# A nanobody against a carrier domain-containing protein

The target is a carrier domain-containing protein from Pseudomonadota: MQHLEAVRNILGDVLNLGERKHTLTASSVLLGNIPELDSMAVVNVITALEEYFDFSVDDDEISAQTFETLGSLALFVEHKLSH

The starting nanobody, numbered sequentially along its chain: EVQLVESGGGLVQPGGSLRLSCAASGRTSGLAVLAWFRQAPGQEREFVAGILLILSDPLYADSVRGRFTNSRDNSKNTLYLQMNSLRAEDTAVYYCAAILRREITEETIRTEYDYWGQGTLVTVSS

Predicted starting complex, target first:
């Protein structure tokens, strides 16, 4: 799965997780399981992904399923980069 | 690049209702927040209600919670504010405002808006 480490680092930075980011794997649940990841944090994670990967995300491309796991978020990034 | 146009203001009796509309046009795909602010004469502009566009999460000021409802139409380019149980202190010019996609905080949502409409006057008077 491409980009998993970059996405993990971005989550850790935006949510200020520090060393806790290293416990995250592709199957790790995000929304509903990380208290720092609220609706505002979702906007900030998407903004950071747009800046890091140099793509644009419309609000209708994002759902709760996108943020279900670290793996689902990394797959979203992979799809954006492959067109 | 984004234009915001408010409508629906007017004169209403205490206890009455109004529905405000904010039509957004232009490059709206890059917006993070649409919100309503209000300003009464001699007062600071204050946040009333907003919506985080990703996941469509509404936010309300304590003074209006339970009386006002934010909603968004299916086109996602129009924000509505349903105002019920209106009081004299709700009299103000109501402004629609938008934040471009960037890092946001609770403080940012209160103060740092990139685009503003011209406003629509709401008068609550008997």
């Amino acid at each position: 799965m491409q980009h998993l480490e970059a996405v993990r680092n971005i989550l850790g930075d935006v949510l200020n997780l520090g060393e806790r980011k290293h416990t995250l794997t592709a199957s790790s649940v995000l929304l509903g399981n990380i208290p720092e990841l609220d609706s505002m944090a979702v906007v900030n994670v998407i903004t950071a992904l747009e800046e890091y990967f140099d793509f644009s995300v419309d609000d209708d491309e994002i759902s709760a399923q996108t943020f279900e796991t670290l793996g689902s978020l990394a797959l979203f990034v992979e799809h954006k980069l492959s067109h | 690049e984004v234009q915001l146009v408010e409508s629906g203001g007017g004169l209403v009796q205490p206890g009455g209702s109004l529905r405000l509309s904010c039509a957004a046009s232009g490059r709206t795909s890059g917006l993070a927040v649409l919100a309503w602010f209000r300003q009464a004469p001699g007062q600071e502009r204050e946040f009333v209600a907003g919506i985080l566009l990703i996941l469509s999460d509404p936010l309300y000021a304590d003074s209006v919670r339970g009386r006002f409802t934010n909603s968004r139409d299916n086109s996602k380019n129009t924000l509505y504010l349903q105002m019920n149980s209106l009081r004299a202190e709700d009299t103000a010019v109501y402004y629609c405002a938008a934040i471009l996609r960037r890092e946001i905080t609770e403080e940012t949502i209160r103060t740092e808006y990139d685009y503003w409409g011209q406003g629509t006057l709401v008068t609550v008077s008997s």

All structures and binding effects here are computed predictions, and none is an experimental finding.

Variant 1. Swapping the binder's aspartate 57 to alanine and isoleucine 99 to leucine improves predicted affinity. In CDR2, Asp57 hydrogen-bonds to the target's Ser39, which alanine only grazes, so that bond appears dispensable. Position 99 makes no lasting contact, while the binder's Leu55 gains packing against target Ile62. Neither swap can be credited alone, and both enter the incumbent, the best design so far.

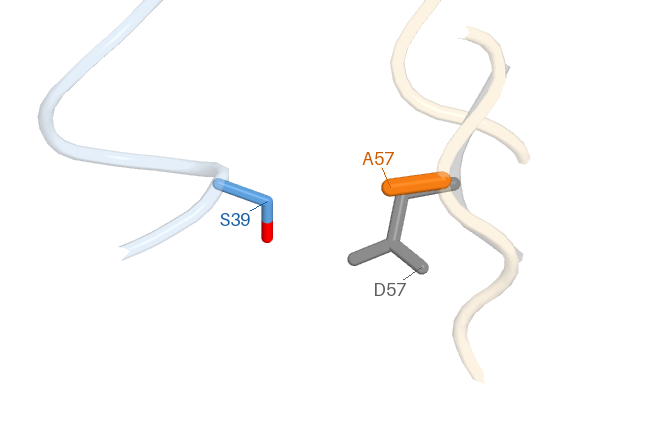
Aspartate 57 to alanine beside target Ser39, with the old side chain gray, the new one orange and the target blue. These views use one predicted model apiece and draw its polar contacts as dashes; some don't hold up in repeat predictions, and the text doesn't count them.

Variant 2. In simulations, swapping valine 33 to alanine gives more favorable binding than the incumbent. Neither side chain holds a target contact from this CDR1 position, but the binder's Leu52 now reaches target Val43. The smaller residue may let neighboring loops settle closer. The swap is kept.

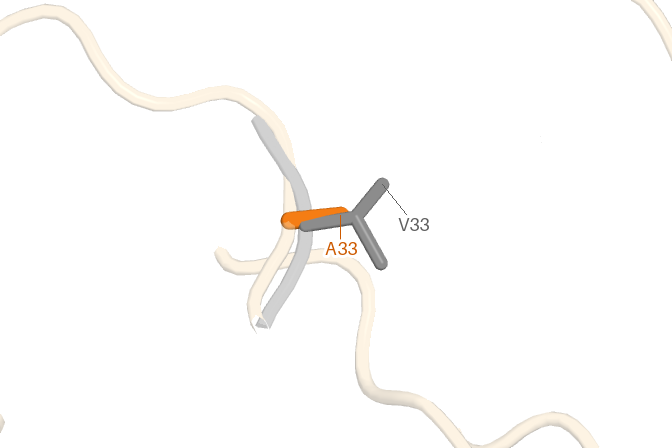
Valine 33 to alanine, with no target residue near enough to draw.

Variant 3. With alanine 32 swapped to valine, the binder is predicted to underperform the incumbent. The larger CDR1 side chain rests on target Val43, which alanine only brushes, but the binder's Ile54 loses its own contact there. The new contact seems to displace a more useful one, so alanine stays.

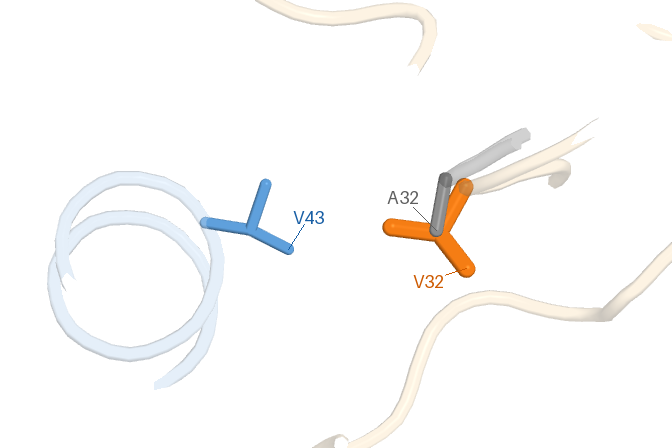
Alanine 32 to valine beside target Val43.

Variant 4. Swapping serine 29 to glycine and isoleucine 109 to valine likely intensifies engagement in the model. Ser29 skims target Val57 and Asp58, whereas Gly29 forms a backbone-to-backbone hydrogen bond with target Asp59, perhaps helped by glycine's flexibility. In CDR3, Val109 preserves packing on target Met40, and the binder's Ile54 gains target Val42. Both swaps carry forward, their separate contributions unknown.

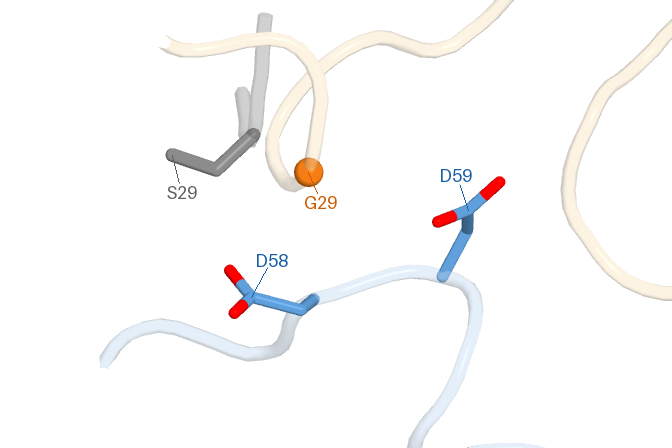
Serine 29 to glycine near target Asp58 and Asp59.

Variant 5. Predicted affinity after swapping valine 109 to leucine is sharply reduced. Leucine still lies against target Met40, but the binder loses Gly29's backbone bond and Ile54's contact with target Val42. Valine and the earlier isoleucine both branch next to the backbone, so leucine's different shape may shift how the binder sits. Valine stays.

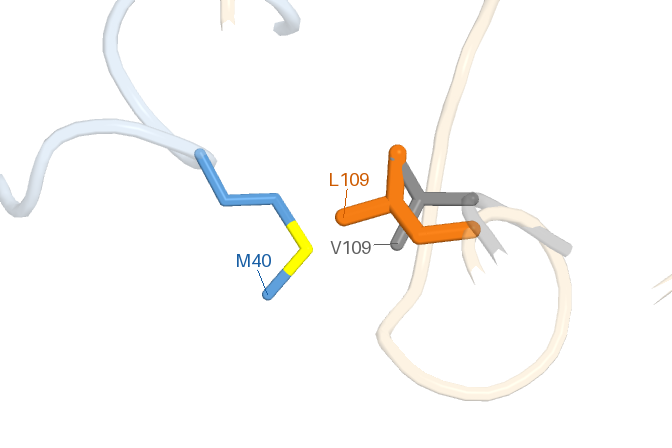
Valine 109 to leucine beside target Met40.

Variant 6. In simulations, swapping glutamate 106 to aspartate and arginine 110 to serine makes binding far less favorable. Both shortened CDR3 side chains withdraw from target Met40: packing at 106 dwindles, and a faint touch at 110 disappears. The binder's Val109 also leaves Met40, and the Gly29 bond and Ile54's contact with target Val42 go. Covering that methionine probably matters, and the incumbent stands.

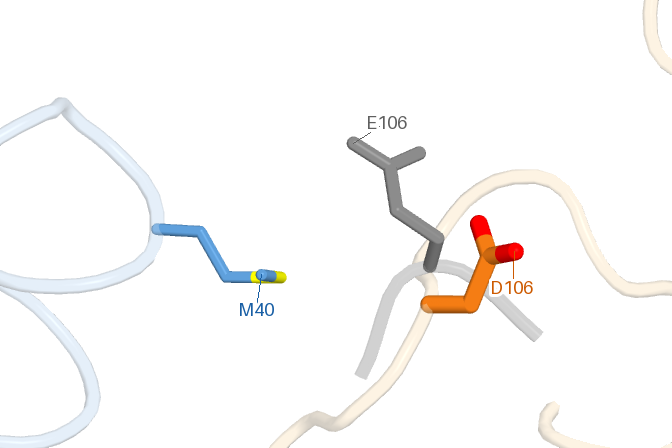
Glutamate 106 to aspartate beside target Met40.

Variant 7. With glycine 29 swapped to tyrosine and glutamate 103 to aspartate, the binder is expected to underperform the incumbent. Tyr29 gives up the backbone bond and merely grazes target Asp58, while position 103 remains marginal to target Asn44 and Thr47. The binder's Lys76 gains a salt bridge to target Asp59, but Ile54 loses target Val42. Neither swap is kept.

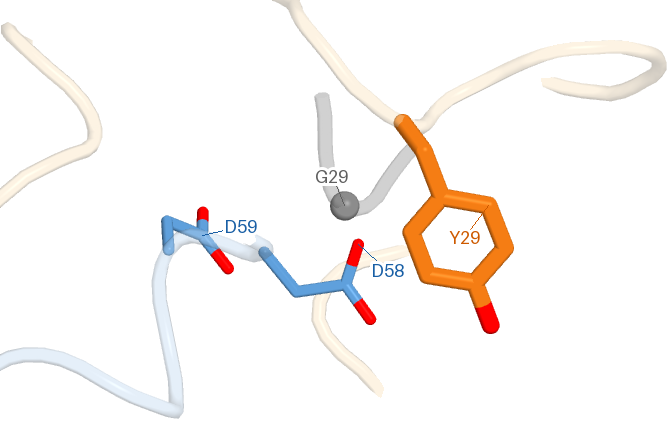
Glycine 29 to tyrosine near target Asp58 and Asp59.

Variant 8. Swapping glycine 29 to proline and glycine 30 to lysine likely leaves modelled engagement steady. Pro29 loses the backbone bond, but Lys30, where glycine made little contact, forms a salt bridge with target Glu50 and a hydrogen bond with target Ser56. Meanwhile, the binder's Glu106 sits near the like-charged target Asp38, and Ile54 loses target Val42. Gains and losses may cancel, and the incumbent remains.

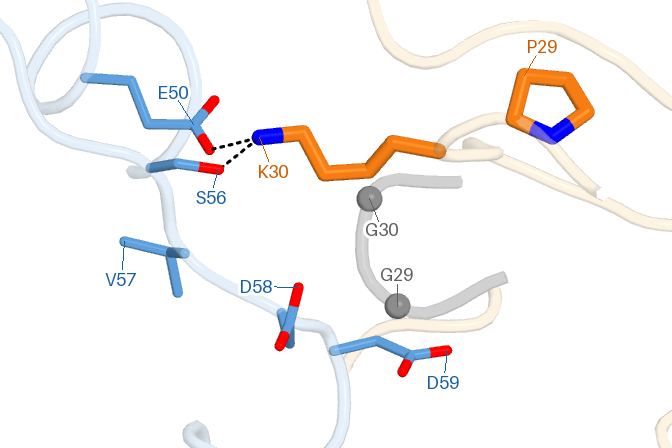
Glycine 29 to proline and glycine 30 to lysine near target Glu50, Ser56 and Asp59.

Variant 9. Predicted affinity after swapping isoleucine 104 to leucine is reduced. Both CDR3 residues pack against target Met40 and Val43 and make a backbone hydrogen bond to target Asn44. Elsewhere, however, the Gly29 bond and Ile54's contact with target Val42 disappear. Isoleucine's shape may help position the other loops, and it stays.

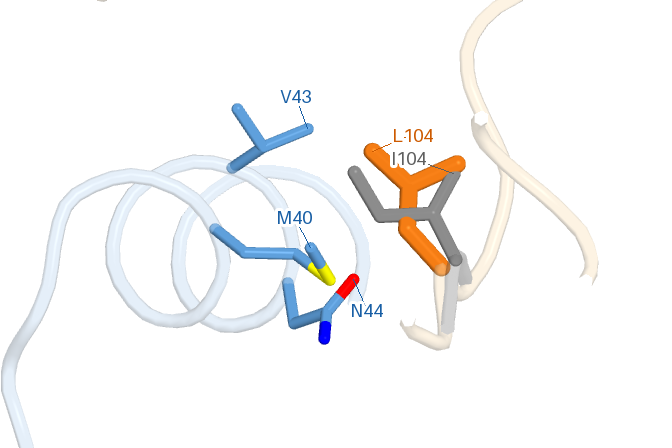
Isoleucine 104 to leucine among target Met40, Val43 and Asn44.

Variant 10. In simulations, swapping arginine 102 to tyrosine and threonine 105 to isoleucine makes binding far less favorable. Originally, Arg102 only brushes target Val43, Asn44 and Thr47, and Thr105 brushes target Met40. The variant yields no reliable bound structure, so contacts cannot explain the drop. Both swaps are discarded.

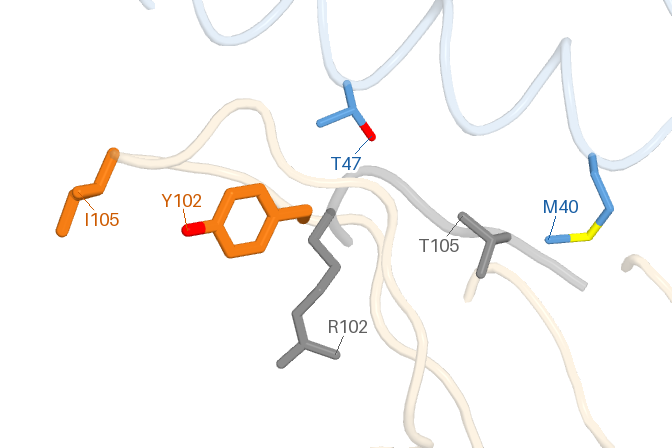
Arginine 102 to tyrosine and threonine 105 to isoleucine near target Met40 and Thr47.

Variant 11. With glycine 29 swapped to lysine, the binder is predicted to roughly match the incumbent. Lysine trades the backbone bond to target Asp59 for packing and a salt bridge with target Asp58. A positive charge suits this acidic loop and plausibly repays the lost bond. With no clear gain, glycine stays.

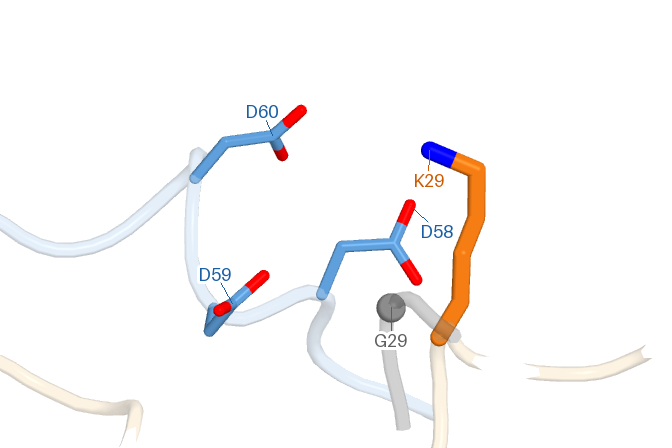
Glycine 29 to lysine beside target Asp58, Asp59 and Asp60.

Variant 12. Swapping leucine 52 to phenylalanine and leucine 53 to glutamate likely makes modelled engagement fade sharply. Phe52 retains contact with target Ser39 and Met40, but Glu53 puts a negative charge beside target Asp59, where leucine packed. The binder's Ile54 loses Asp59, and Leu55 loses target Ile62 and Ser63, although Arg101 gains target Ile46 and a salt bridge to Asp59. Repulsion is a plausible cause, though the larger ring may contribute. Both leucines stay.

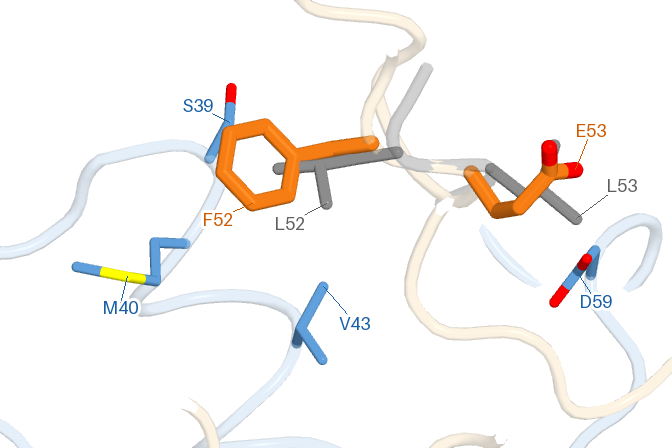
Leucine 52 to phenylalanine and leucine 53 to glutamate near target Ser39, Met40 and Asp59.

Variant 13. Predicted affinity after swapping glycine 30 to asparagine and isoleucine 54 to arginine is greatly reduced. Gly30 hardly meets the target, but Ile54 nestles among its Val42, Ile46, Asp59 and Ile62. Burying a charge in this largely nonpolar patch could be costly, though the paired swaps and the lack of a dependable structure leave that uncertain. The incumbent stands.

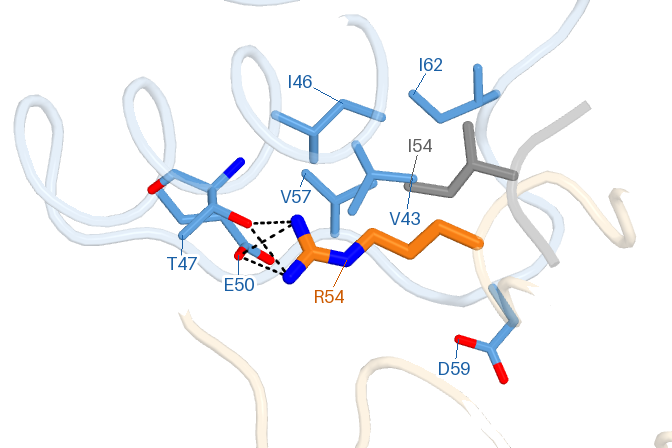
Isoleucine 54 to arginine near target Ile46, Asp59 and Ile62.

Variant 14. In simulations, swapping glycine 29 to asparagine and isoleucine 104 to phenylalanine gives far less favorable binding. Asn29 loses the backbone bond and only skims target Asp58. Phe104 keeps isoleucine's contacts, yet the binder's Ile54 loses target Val42, as it did with leucine at 104. Shape may again matter, though either swap could be responsible. Neither is kept.

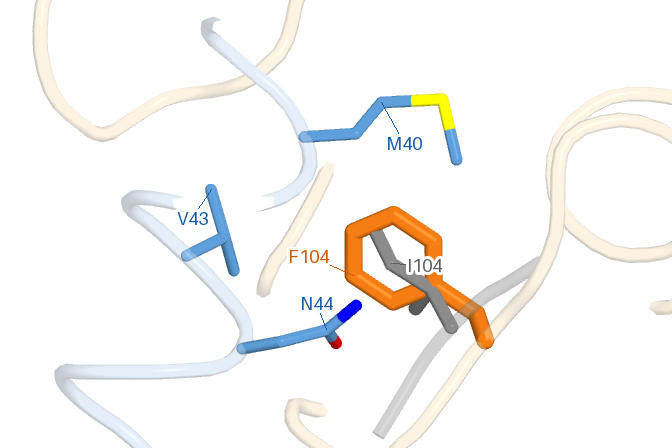
Isoleucine 104 to phenylalanine among target Met40, Val43 and Asn44.

Variant 15. With leucine 55 swapped to phenylalanine, the binder is predicted to underperform the incumbent. The ring keeps leucine's contacts with target Val42, Ile62 and Ser63 and adds target Leu31 and Ala64, while the binder's Arg101 gains target Ile46. These additions do not explain the decline, though the ring may fit awkwardly. Leucine stays.

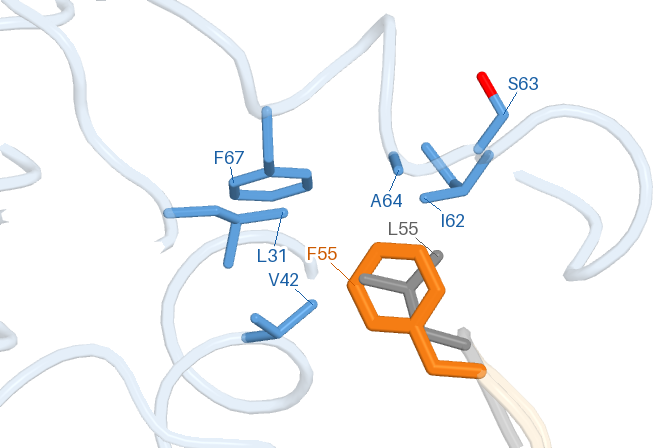
Leucine 55 to phenylalanine among target Leu31, Val42, Ile62, Ser63 and Ala64.

Variant 16. Swapping leucine 53 to phenylalanine and leucine 59 to threonine likely makes modelled engagement fade steeply. Phe53 still packs on target Asp59, and the binder's position 59 has no stable contact either way. Leu55 gains target Ser39 and Ala64, and Arg101 gains target Ile46, but Ile54 loses Ile46 and Asp59, and Gly29's bond breaks. CDR2 appears to shift unfavorably, and neither swap is kept.

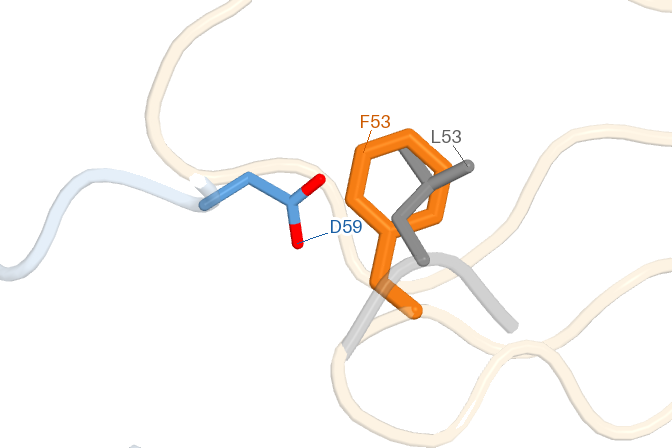
Leucine 53 to phenylalanine beside target Asp59.

Variant 17. Predicted affinity after swapping glycine 30 to tyrosine and arginine 101 to proline is greatly reduced. Tyr30 gains packing on target Ser56. Proline, however, forfeits Arg101's salt bridge to target Glu50 and its hydrogen bond to the backbone of target Val57, and the binder's Ile54 loses target Val42. Losing arginine's polar contacts probably hurts, though the swaps are not separated. The incumbent stands.

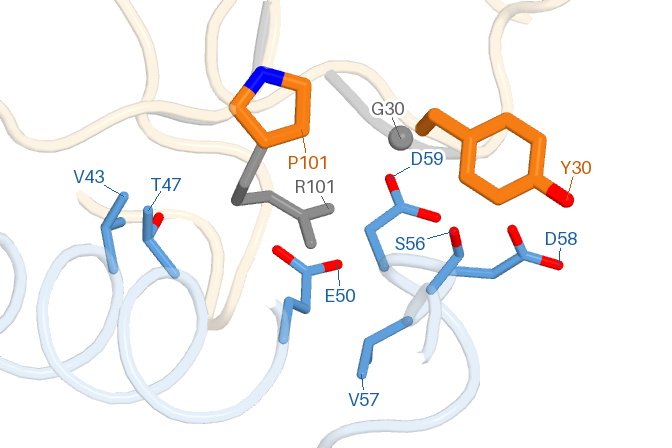
Arginine 101 to proline and glycine 30 to tyrosine near target Glu50, Ser56 and Val57.

The best design is variant 4, predicted to bind far better than the start, with a confidently modelled interface. It carries Gly29, Ala33, Ala57, Leu99 and Val109: EVQLVESGGGLVQPGGSLRLSCAASGRTGGLAALAWFRQAPGQEREFVAGILLILSAPLYADSVRGRFTNSRDNSKNTLYLQMNSLRAEDTAVYYCAALLRREITEETVRTEYDYWGQGTLVTVSS

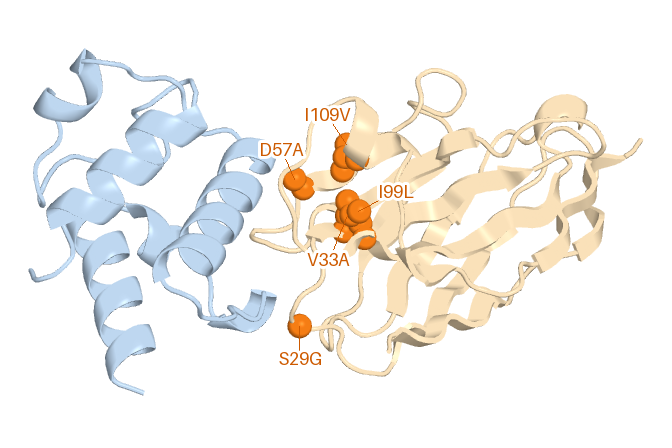
The final complex, with the target pale blue, the binder pale orange and the changed side chains as orange spheres.

The predictions favor closely fitting aliphatic side chains over this target's nonpolar surface. In CDR2, the binder's Leu52 covers target Ser39 and Met40, Leu53 meets target Asp59, and Ile54 and Leu55 share the patch around target Val42, Ile46 and Ile62. In CDR3, Ile104 covers target Met40 and Val43, with Glu106 and Val109 also against Met40.

On the target's acidic side, the predictions favor positive charges and backbone hydrogen bonds: the binder's Arg101 pairs with target Glu50, while framework Arg72 and the Gly29 backbone engage target Asp59. Lysine serves about as well as glycine at 29, and small alanines suit binder positions 32 and 33.

The predictions discourage leucine at binder positions 104 and 109 and phenylalanine at 55. Less certainly, because the swaps came in pairs, they discourage an acid or a ring at 53, a charge at 54, shortening Glu106 and removing Arg101.